Nanobody design against a DUF1059 domain-containing protein

The target is a DUF1059 domain-containing protein from Haloferacales, and the sequence used may be one domain of it. The binder is a nanobody (VHH). All structures and binding outcomes described here are computed, and none is measured.

Target sequence: MDRNIVYIGDCLYECGFSVSVGNEDQAVEQLCEHHWDTHRLAIDPLDVSQFLQRRSYHGGRRSTNVSSKGLLS

Starting nanobody: EVQLVESGGGQVETGGSLRLSCQASGSTSSIWFMAWFRQRPGKEREFVATIYFSNGRTTYGSSVKGRFTISRDNAKSTVYLQMNSLKPEDTAVYYCYAFSRFGQSWGQGTQVTVSS

Residues are numbered sequentially along each chain, not by an antibody scheme. The target's site includes the helical residues Asp25, Glu29, Glu33, Trp36, Asp37 and Pro45, and a loop carrying Arg40, Ala42, Ile43 and Asp44. It thus mixes acidic side chains with nonpolar surface. In the starting model, the nanobody meets it with all three CDR loops and with framework residues Phe37 and Phe47.

Every edit is made in the binder. Each round builds on, and is compared with, the best design so far, called the reference.

Round 1. Y52D replaces a CDR2 tyrosine that lies against the target's Glu33, Trp36 and Asp37 and hydrogen-bonds to Asp37. The variant comes out far behind in the prediction, and the starting design remains the reference. It has no dependable pose, so its contacts cannot be read. Aspartate removes the ring and brings a negative charge next to acidic residues, and either could explain the loss.

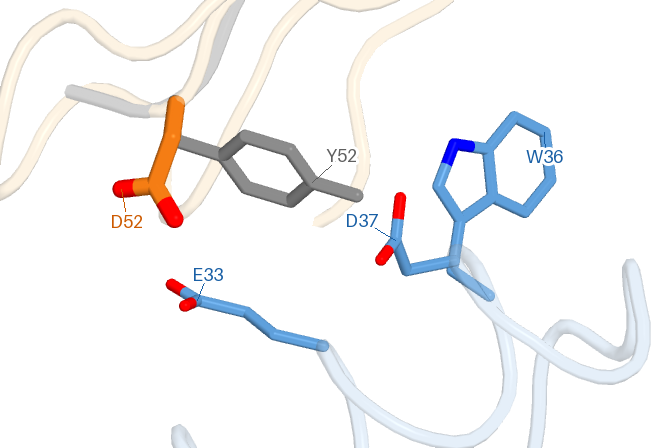
Y52D superposed on the reference pose near target Glu33, Trp36 and Asp37, with the old side chain in gray, the new one in orange and target residues in blue. Dashes in these pictures mark polar contacts in a single prediction; some don't hold up in repeat predictions, and the text doesn't count them.

Round 2. R57K + F99L changes a CDR2 arginine that forms a salt bridge with target Asp37, and a CDR3 phenylalanine that rests on target Cys32, Ala42 and Pro45. The prediction puts the pair far behind, with no reliable placement on the target. Lysine keeps the charge and leucine stays hydrophobic, so shape may matter here, perhaps that of the flat ring at 99. Neither edit can be blamed separately.

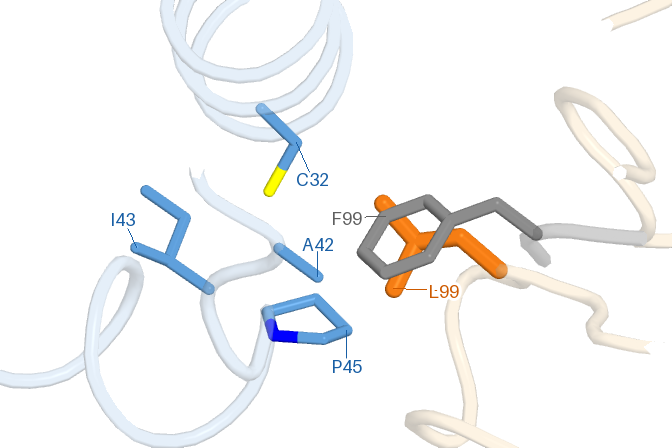
F99L beside target Cys32, Ala42, Ile43 and Pro45.

Round 3. Y52G + Y97L + F99W alters three aromatic residues. Binder Tyr52 touches the target's Glu33, Trp36 and Asp37, Tyr97 in CDR3 leans on Trp36, and Phe99 covers Cys32, Ala42 and Pro45. This design falls far behind in the prediction, and its pose is uncertain. Glycine and leucine plausibly strip aromatic cover from target Trp36, while tryptophan may be too large for the space at 99.

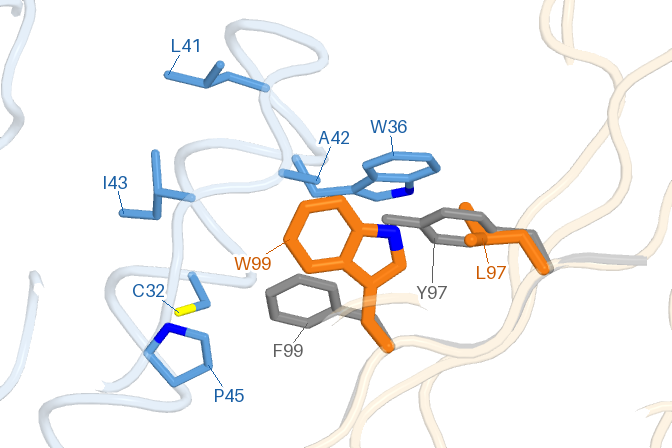
F99W and Y97L overlaid on the reference pose, with target Cys32, Trp36, Leu41, Ala42, Ile43 and Pro45.

Round 4. W32Y + F33M edits neighbours in CDR1. Binder Trp32 spreads over the target's Val28, Glu29, Cys32 and Pro45, and Phe33 sits against Glu33 and Trp36. In the prediction the variant trails by a wide margin and finds no convincing pose. A smaller ring at 32 and a flexible chain at 33 probably offer less well-shaped packing surface, though their shares of the loss are unknown.

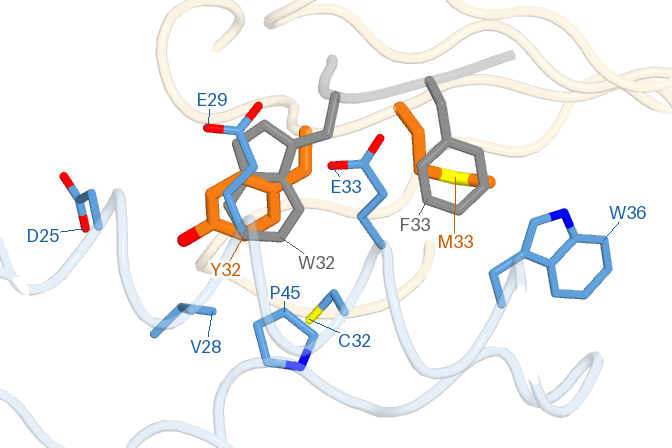
W32Y and F33M with target Asp25, Val28, Glu29, Cys32, Glu33, Trp36 and Pro45.

Round 5. F33L + R57I + R101N replaces the ring that meets target Glu33 and Trp36, the arginine paired with Asp37, and a CDR3 arginine paired with Asp25. The result is far behind in the prediction. No trustworthy complex emerges. Losing aromatic packing could account for this, as could losing the charge pairs, and the combination does not separate them.

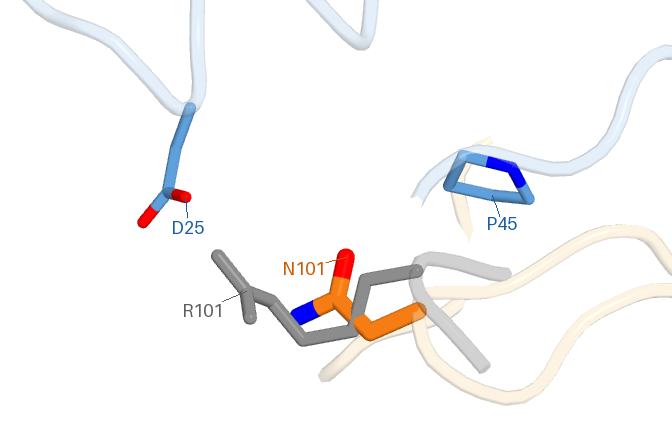
R101N placed on the reference pose, near target Asp25 and Pro45.

Round 6. W32F + Q104R changes the tryptophan lying over target Val28, Glu29, Cys32 and Pro45, along with a CDR3 glutamine that only grazes Ala42. Again the variant comes out far behind in the prediction, without a settled pose. The smaller ring is a likely cause, since position 32 makes much more contact, but the added arginine may also contribute.

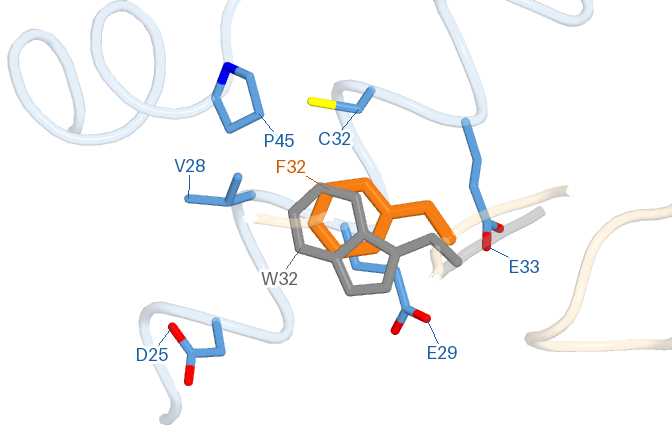
W32F among target Asp25, Val28, Glu29, Cys32, Glu33 and Pro45.

Round 7. F33Y adds a hydroxyl to the binder ring that touches target Glu33 and Trp36. The prediction places it far behind and yields no dependable pose. As the only edit, it shows that being aromatic is not enough at position 33. The fit may be too close for an extra atom, or the hydroxyl may be buried without a hydrogen-bond partner.

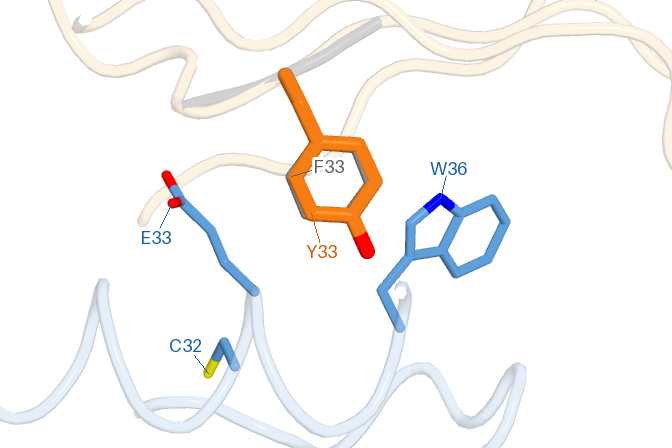
F33Y superposed on the reference pose, with target Cys32, Glu33 and Trp36.

Round 8. W32Y, now alone, replaces the tryptophan that covers target Val28, Glu29, Cys32 and Pro45. It comes out behind in the prediction, though by less than in round 4. Its placement is also unreliable. The broad indole ring of tryptophan seems to suit this patch better than a single ring, and the larger loss in round 4 suggests that F33M carries a cost of its own.

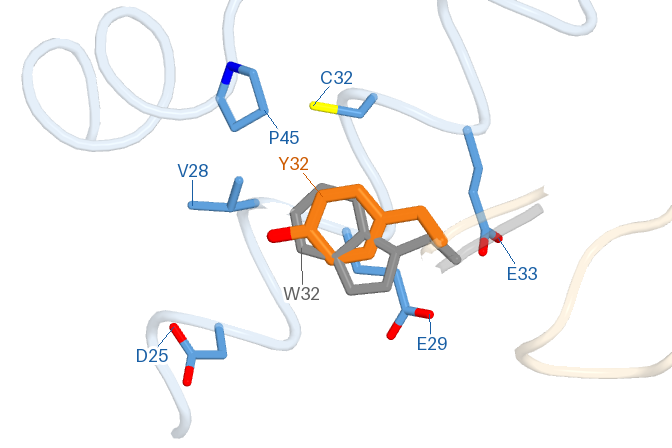
W32Y next to target Asp25, Val28, Glu29, Cys32, Glu33 and Pro45.

Round 9. R101S removes the binder arginine that forms a salt bridge with target Asp25. The variant lands behind in the prediction, and no firm pose is found. Serine is short and neutral, so it cannot make that charge pair, which probably helps to hold the starting pose.

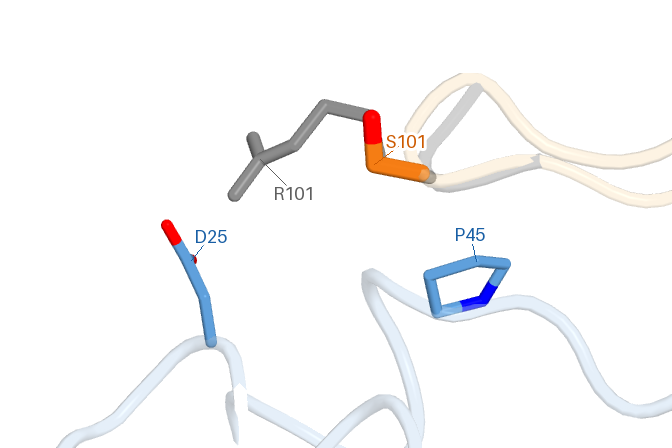
R101S with target Asp25 and Pro45.

Round 10. N55S + R57D + Q104E changes CDR2 Asn55, which has no lasting contact, Arg57, which pairs with target Asp37, and Gln104, which brushes Ala42. This design comes out ahead in the prediction and becomes the reference, carrying all three edits forward. Neither Ser55 nor Asp57 keeps steady contact with the target, and Glu104 still only brushes Ala42. The contacts do not explain the gain, since a salt bridge is lost and nothing replaces it. No single edit can take the credit, but the design evidently can do without a positive charge at 57.

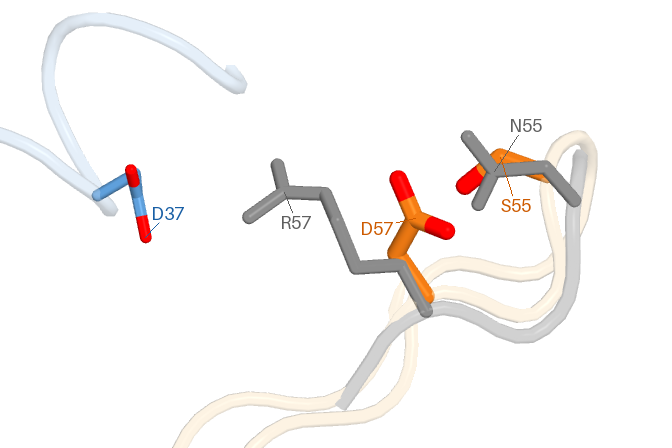
R57D and N55S near target Asp37.

Round 11. S54R lengthens a CDR2 serine that makes only slight contact with target Glu29 and Glu33. The prediction puts it ahead, and it joins the reference. Binder Arg54 now forms a salt bridge with target Glu29. The likely reason for the gain is that a long, positive side chain reaches a carboxylate that serine scarcely engages, while the aromatic contacts are left alone.

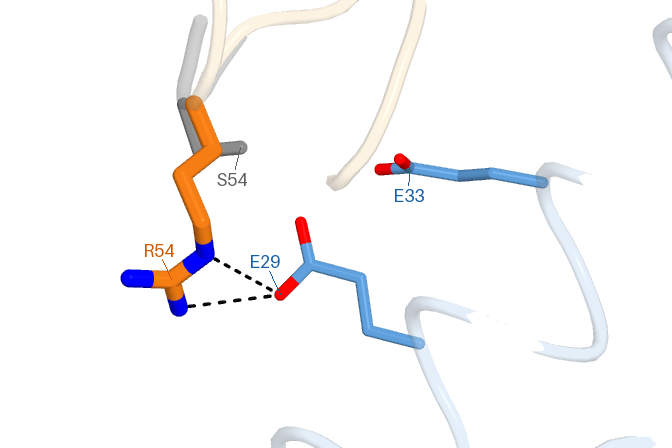
S54R beside target Glu29 and Glu33.

Round 12. T50M + Y52F + Y97Q edits three binder residues around target Trp36. Thr50 in CDR2 packs against it and hydrogen-bonds to it, Tyr52 touches it and Glu33 while hydrogen-bonding to Asp37, and Tyr97 leans on it. The variant drops far behind in the prediction and has no credible pose. The edits remove the hydroxyls at 50 and 52 and the ring at 97, so both polar anchoring and packing probably suffer.

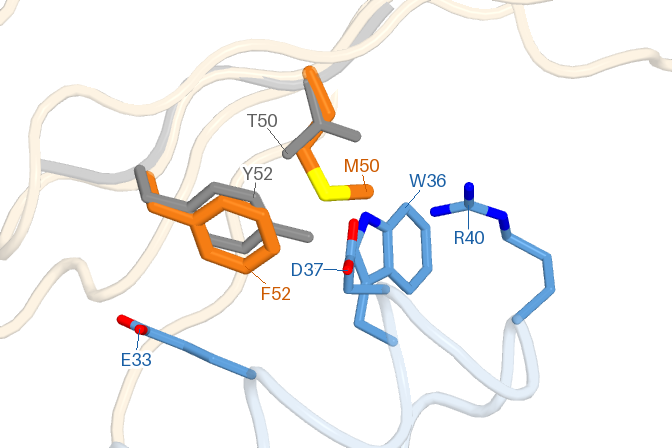
Y52F and T50M overlaid on the reference pose, with target Glu33, Trp36, Asp37 and Arg40.

Round 13. F99R puts arginine in place of the ring resting on target Cys32, Ala42 and Pro45. It comes out far behind in the prediction, with its placement unresolved. Although the site is acidic overall, this patch is nonpolar and is probably a poor place to bury a charge. The earlier losses with leucine and tryptophan, both in combinations, are also consistent with a preference for phenylalanine.

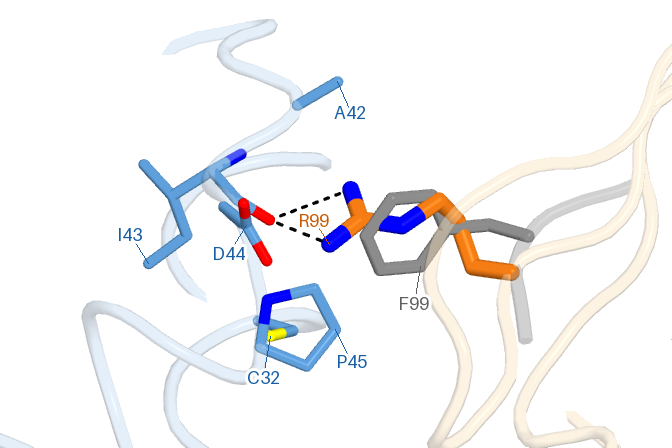
F99R among target Cys32, Ala42, Ile43, Asp44 and Pro45.

Round 14. F33T shortens the binder side chain that meets target Glu33 and Trp36. The prediction leaves it far behind, and no reliable complex forms in the model. Threonine probably leaves a gap beside Trp36. Since the larger tyrosine also loses heavily on its own, position 33 appears to need both the size and the nonpolar character of phenylalanine.

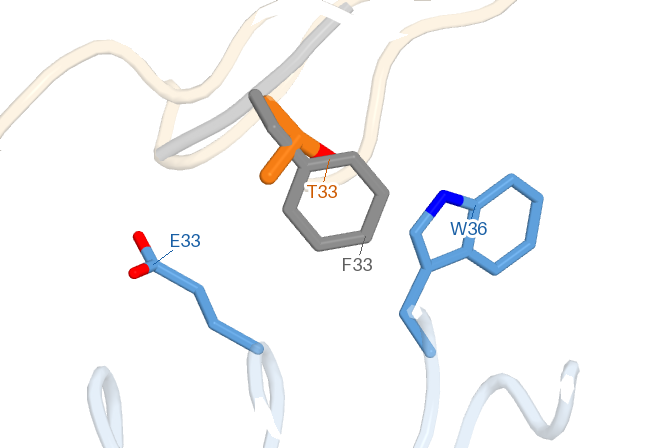
F33T placed on the reference pose, near target Glu33 and Trp36.

Round 15. W32I + T59Y + F99V changes Trp32, over target Val28, Glu29, Cys32 and Pro45, CDR2 Thr59, which just reaches Asp37, and Phe99, over Cys32, Ala42 and Pro45. This combination ends up far behind in the prediction, without a clear pose. Isoleucine and valine are hydrophobic but probably too small to cover what the rings cover. The effect of Tyr59 cannot be picked out.

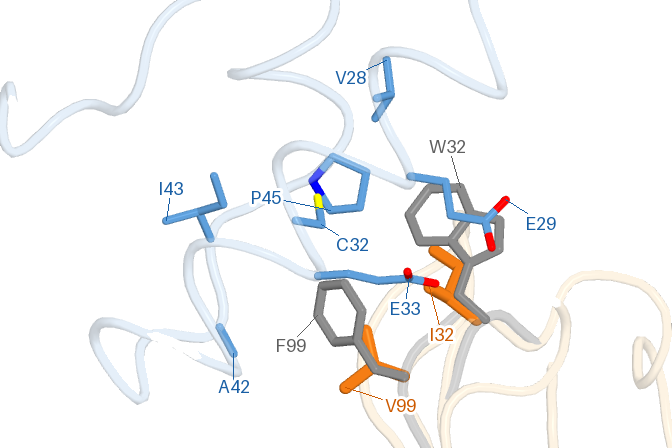
W32I and F99V superposed on the reference pose, with target Val28, Glu29, Cys32, Glu33, Ala42, Ile43 and Pro45.

Round 16. R54E + Y97K replaces the arginine paired with target Glu29 and the tyrosine lying against Trp36. In the prediction it sits far behind, and its pose is doubtful. Glutamate at 54 would be expected to repel Glu29, and lysine at 97 trades ring packing for a charge. Either or both may be responsible.

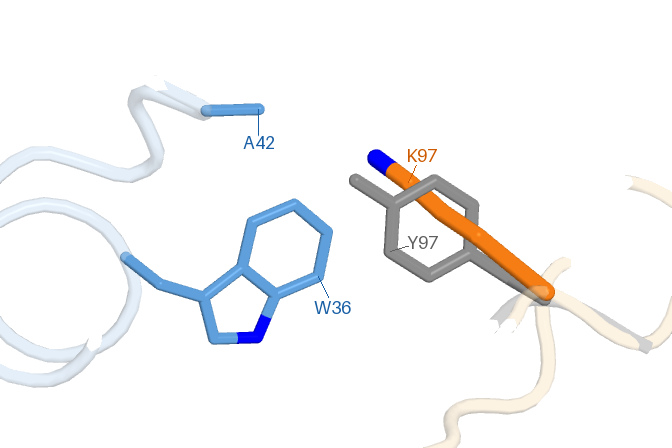
Y97K overlaid on the reference pose, with target Trp36 and Ala42.

Round 17. F53H + D57R changes two CDR2 residues that have no steady target contact, returning position 57 to its starting arginine. The variant comes out ahead in the prediction and becomes the reference with both edits. His53 makes no lasting contact, while Arg57 forms salt bridges with target Glu33 and Asp37. The pose also shifts. Binder Trp32 leaves Val28, Glu29 and Cys32 and gains Asp44, Tyr52 adds a hydrogen bond to the backbone of Glu33, and Ser55 hydrogen-bonds to Glu33 too. This polar network is a plausible source of the gain, though an indirect role for His53 cannot be excluded. It also suggests that round 10 may have gained despite R57D.

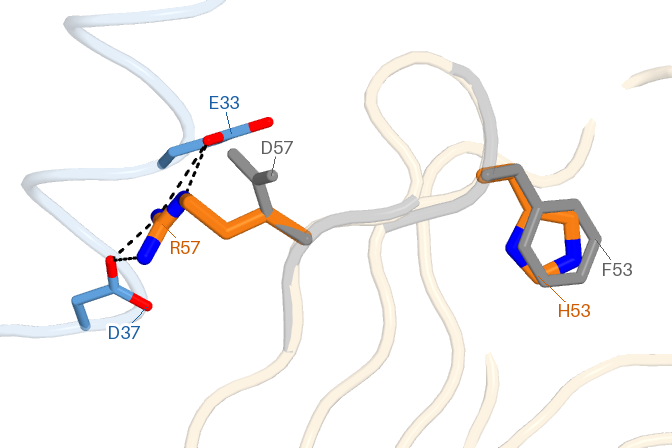
D57R and F53H near target Glu33 and Asp37, with the earlier binder superposed on the variant's pose.

Round 18. Y52M + T59E + F99L acts on the shifted interface. Binder Tyr52 packs against target Glu33, Trp36 and Asp37 and hydrogen-bonds to Asp37 and the Glu33 backbone, Thr59 skims Asp37, and Phe99 now lies on Ala42, Ile43 and Asp44. The prediction puts the variant far behind, with no dependable pose, so the reference is unchanged. Two rings and the tyrosine hydroxyl are lost and a negative charge arrives near Asp37, any of which could contribute.

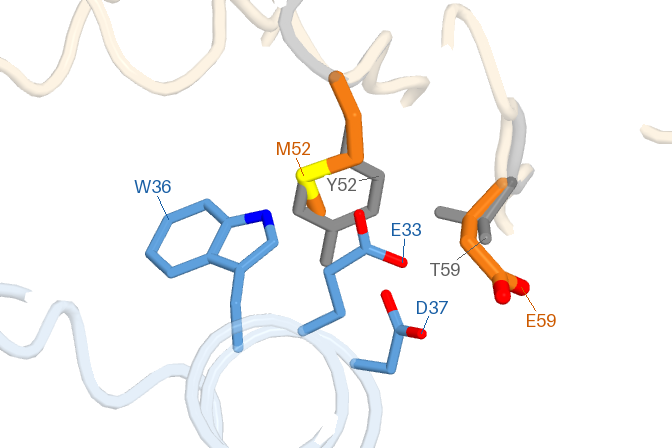
Y52M and T59E placed on the reference pose, with target Glu33, Trp36 and Asp37.

The best design overall is that of round 17, which carries F53H + S54R + N55S + Q104E relative to the start. It comes out far ahead of the starting nanobody in the prediction, and its interface is modelled with confidence.

Final nanobody: EVQLVESGGGQVETGGSLRLSCQASGSTSSIWFMAWFRQRPGKEREFVATIYHRSGRTTYGSSVKGRFTISRDNAKSTVYLQMNSLKPEDTAVYYCYAFSRFGESWGQGTQVTVSS

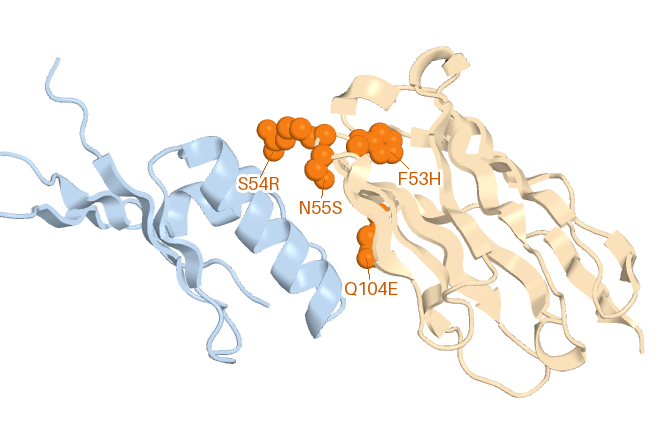
The whole final complex, with the target in pale blue, the binder in pale orange and the side chains that differ from the start as orange spheres.

The predictions favor a binder that encloses target Trp36. Binder Phe33, Phe37, Thr50, Tyr52 and Tyr97 all pack against it, Thr50 adds a hydrogen bond, and Phe47 lies on nearby Arg40. Trp32 and Phe99 cover the target stretch from Ala42 to Pro45. Single edits support keeping tryptophan at 32, phenylalanine at 33 and 99, and tyrosine at 52. The evidence for Thr50 and Tyr97 comes only from combined edits, and Phe37 and Phe47 are untested.

Beside this core, the predictions favor positive side chains and hydrogen-bond donors facing the acidic helix, with binder Arg57, Tyr52 and Ser55 engaging target Glu33 and Asp37. Arginine is also preferred to serine at 54 and 101, although neither salt bridge is among the main contacts of the final pose. The changes to avoid are shrinking or swapping the contacting rings, even for close relatives, placing an acid at 52, and putting a charge on the nonpolar patch under 99. The predicted room for improvement lies at the edge of the interface, chiefly at positions 53 to 57 of CDR2.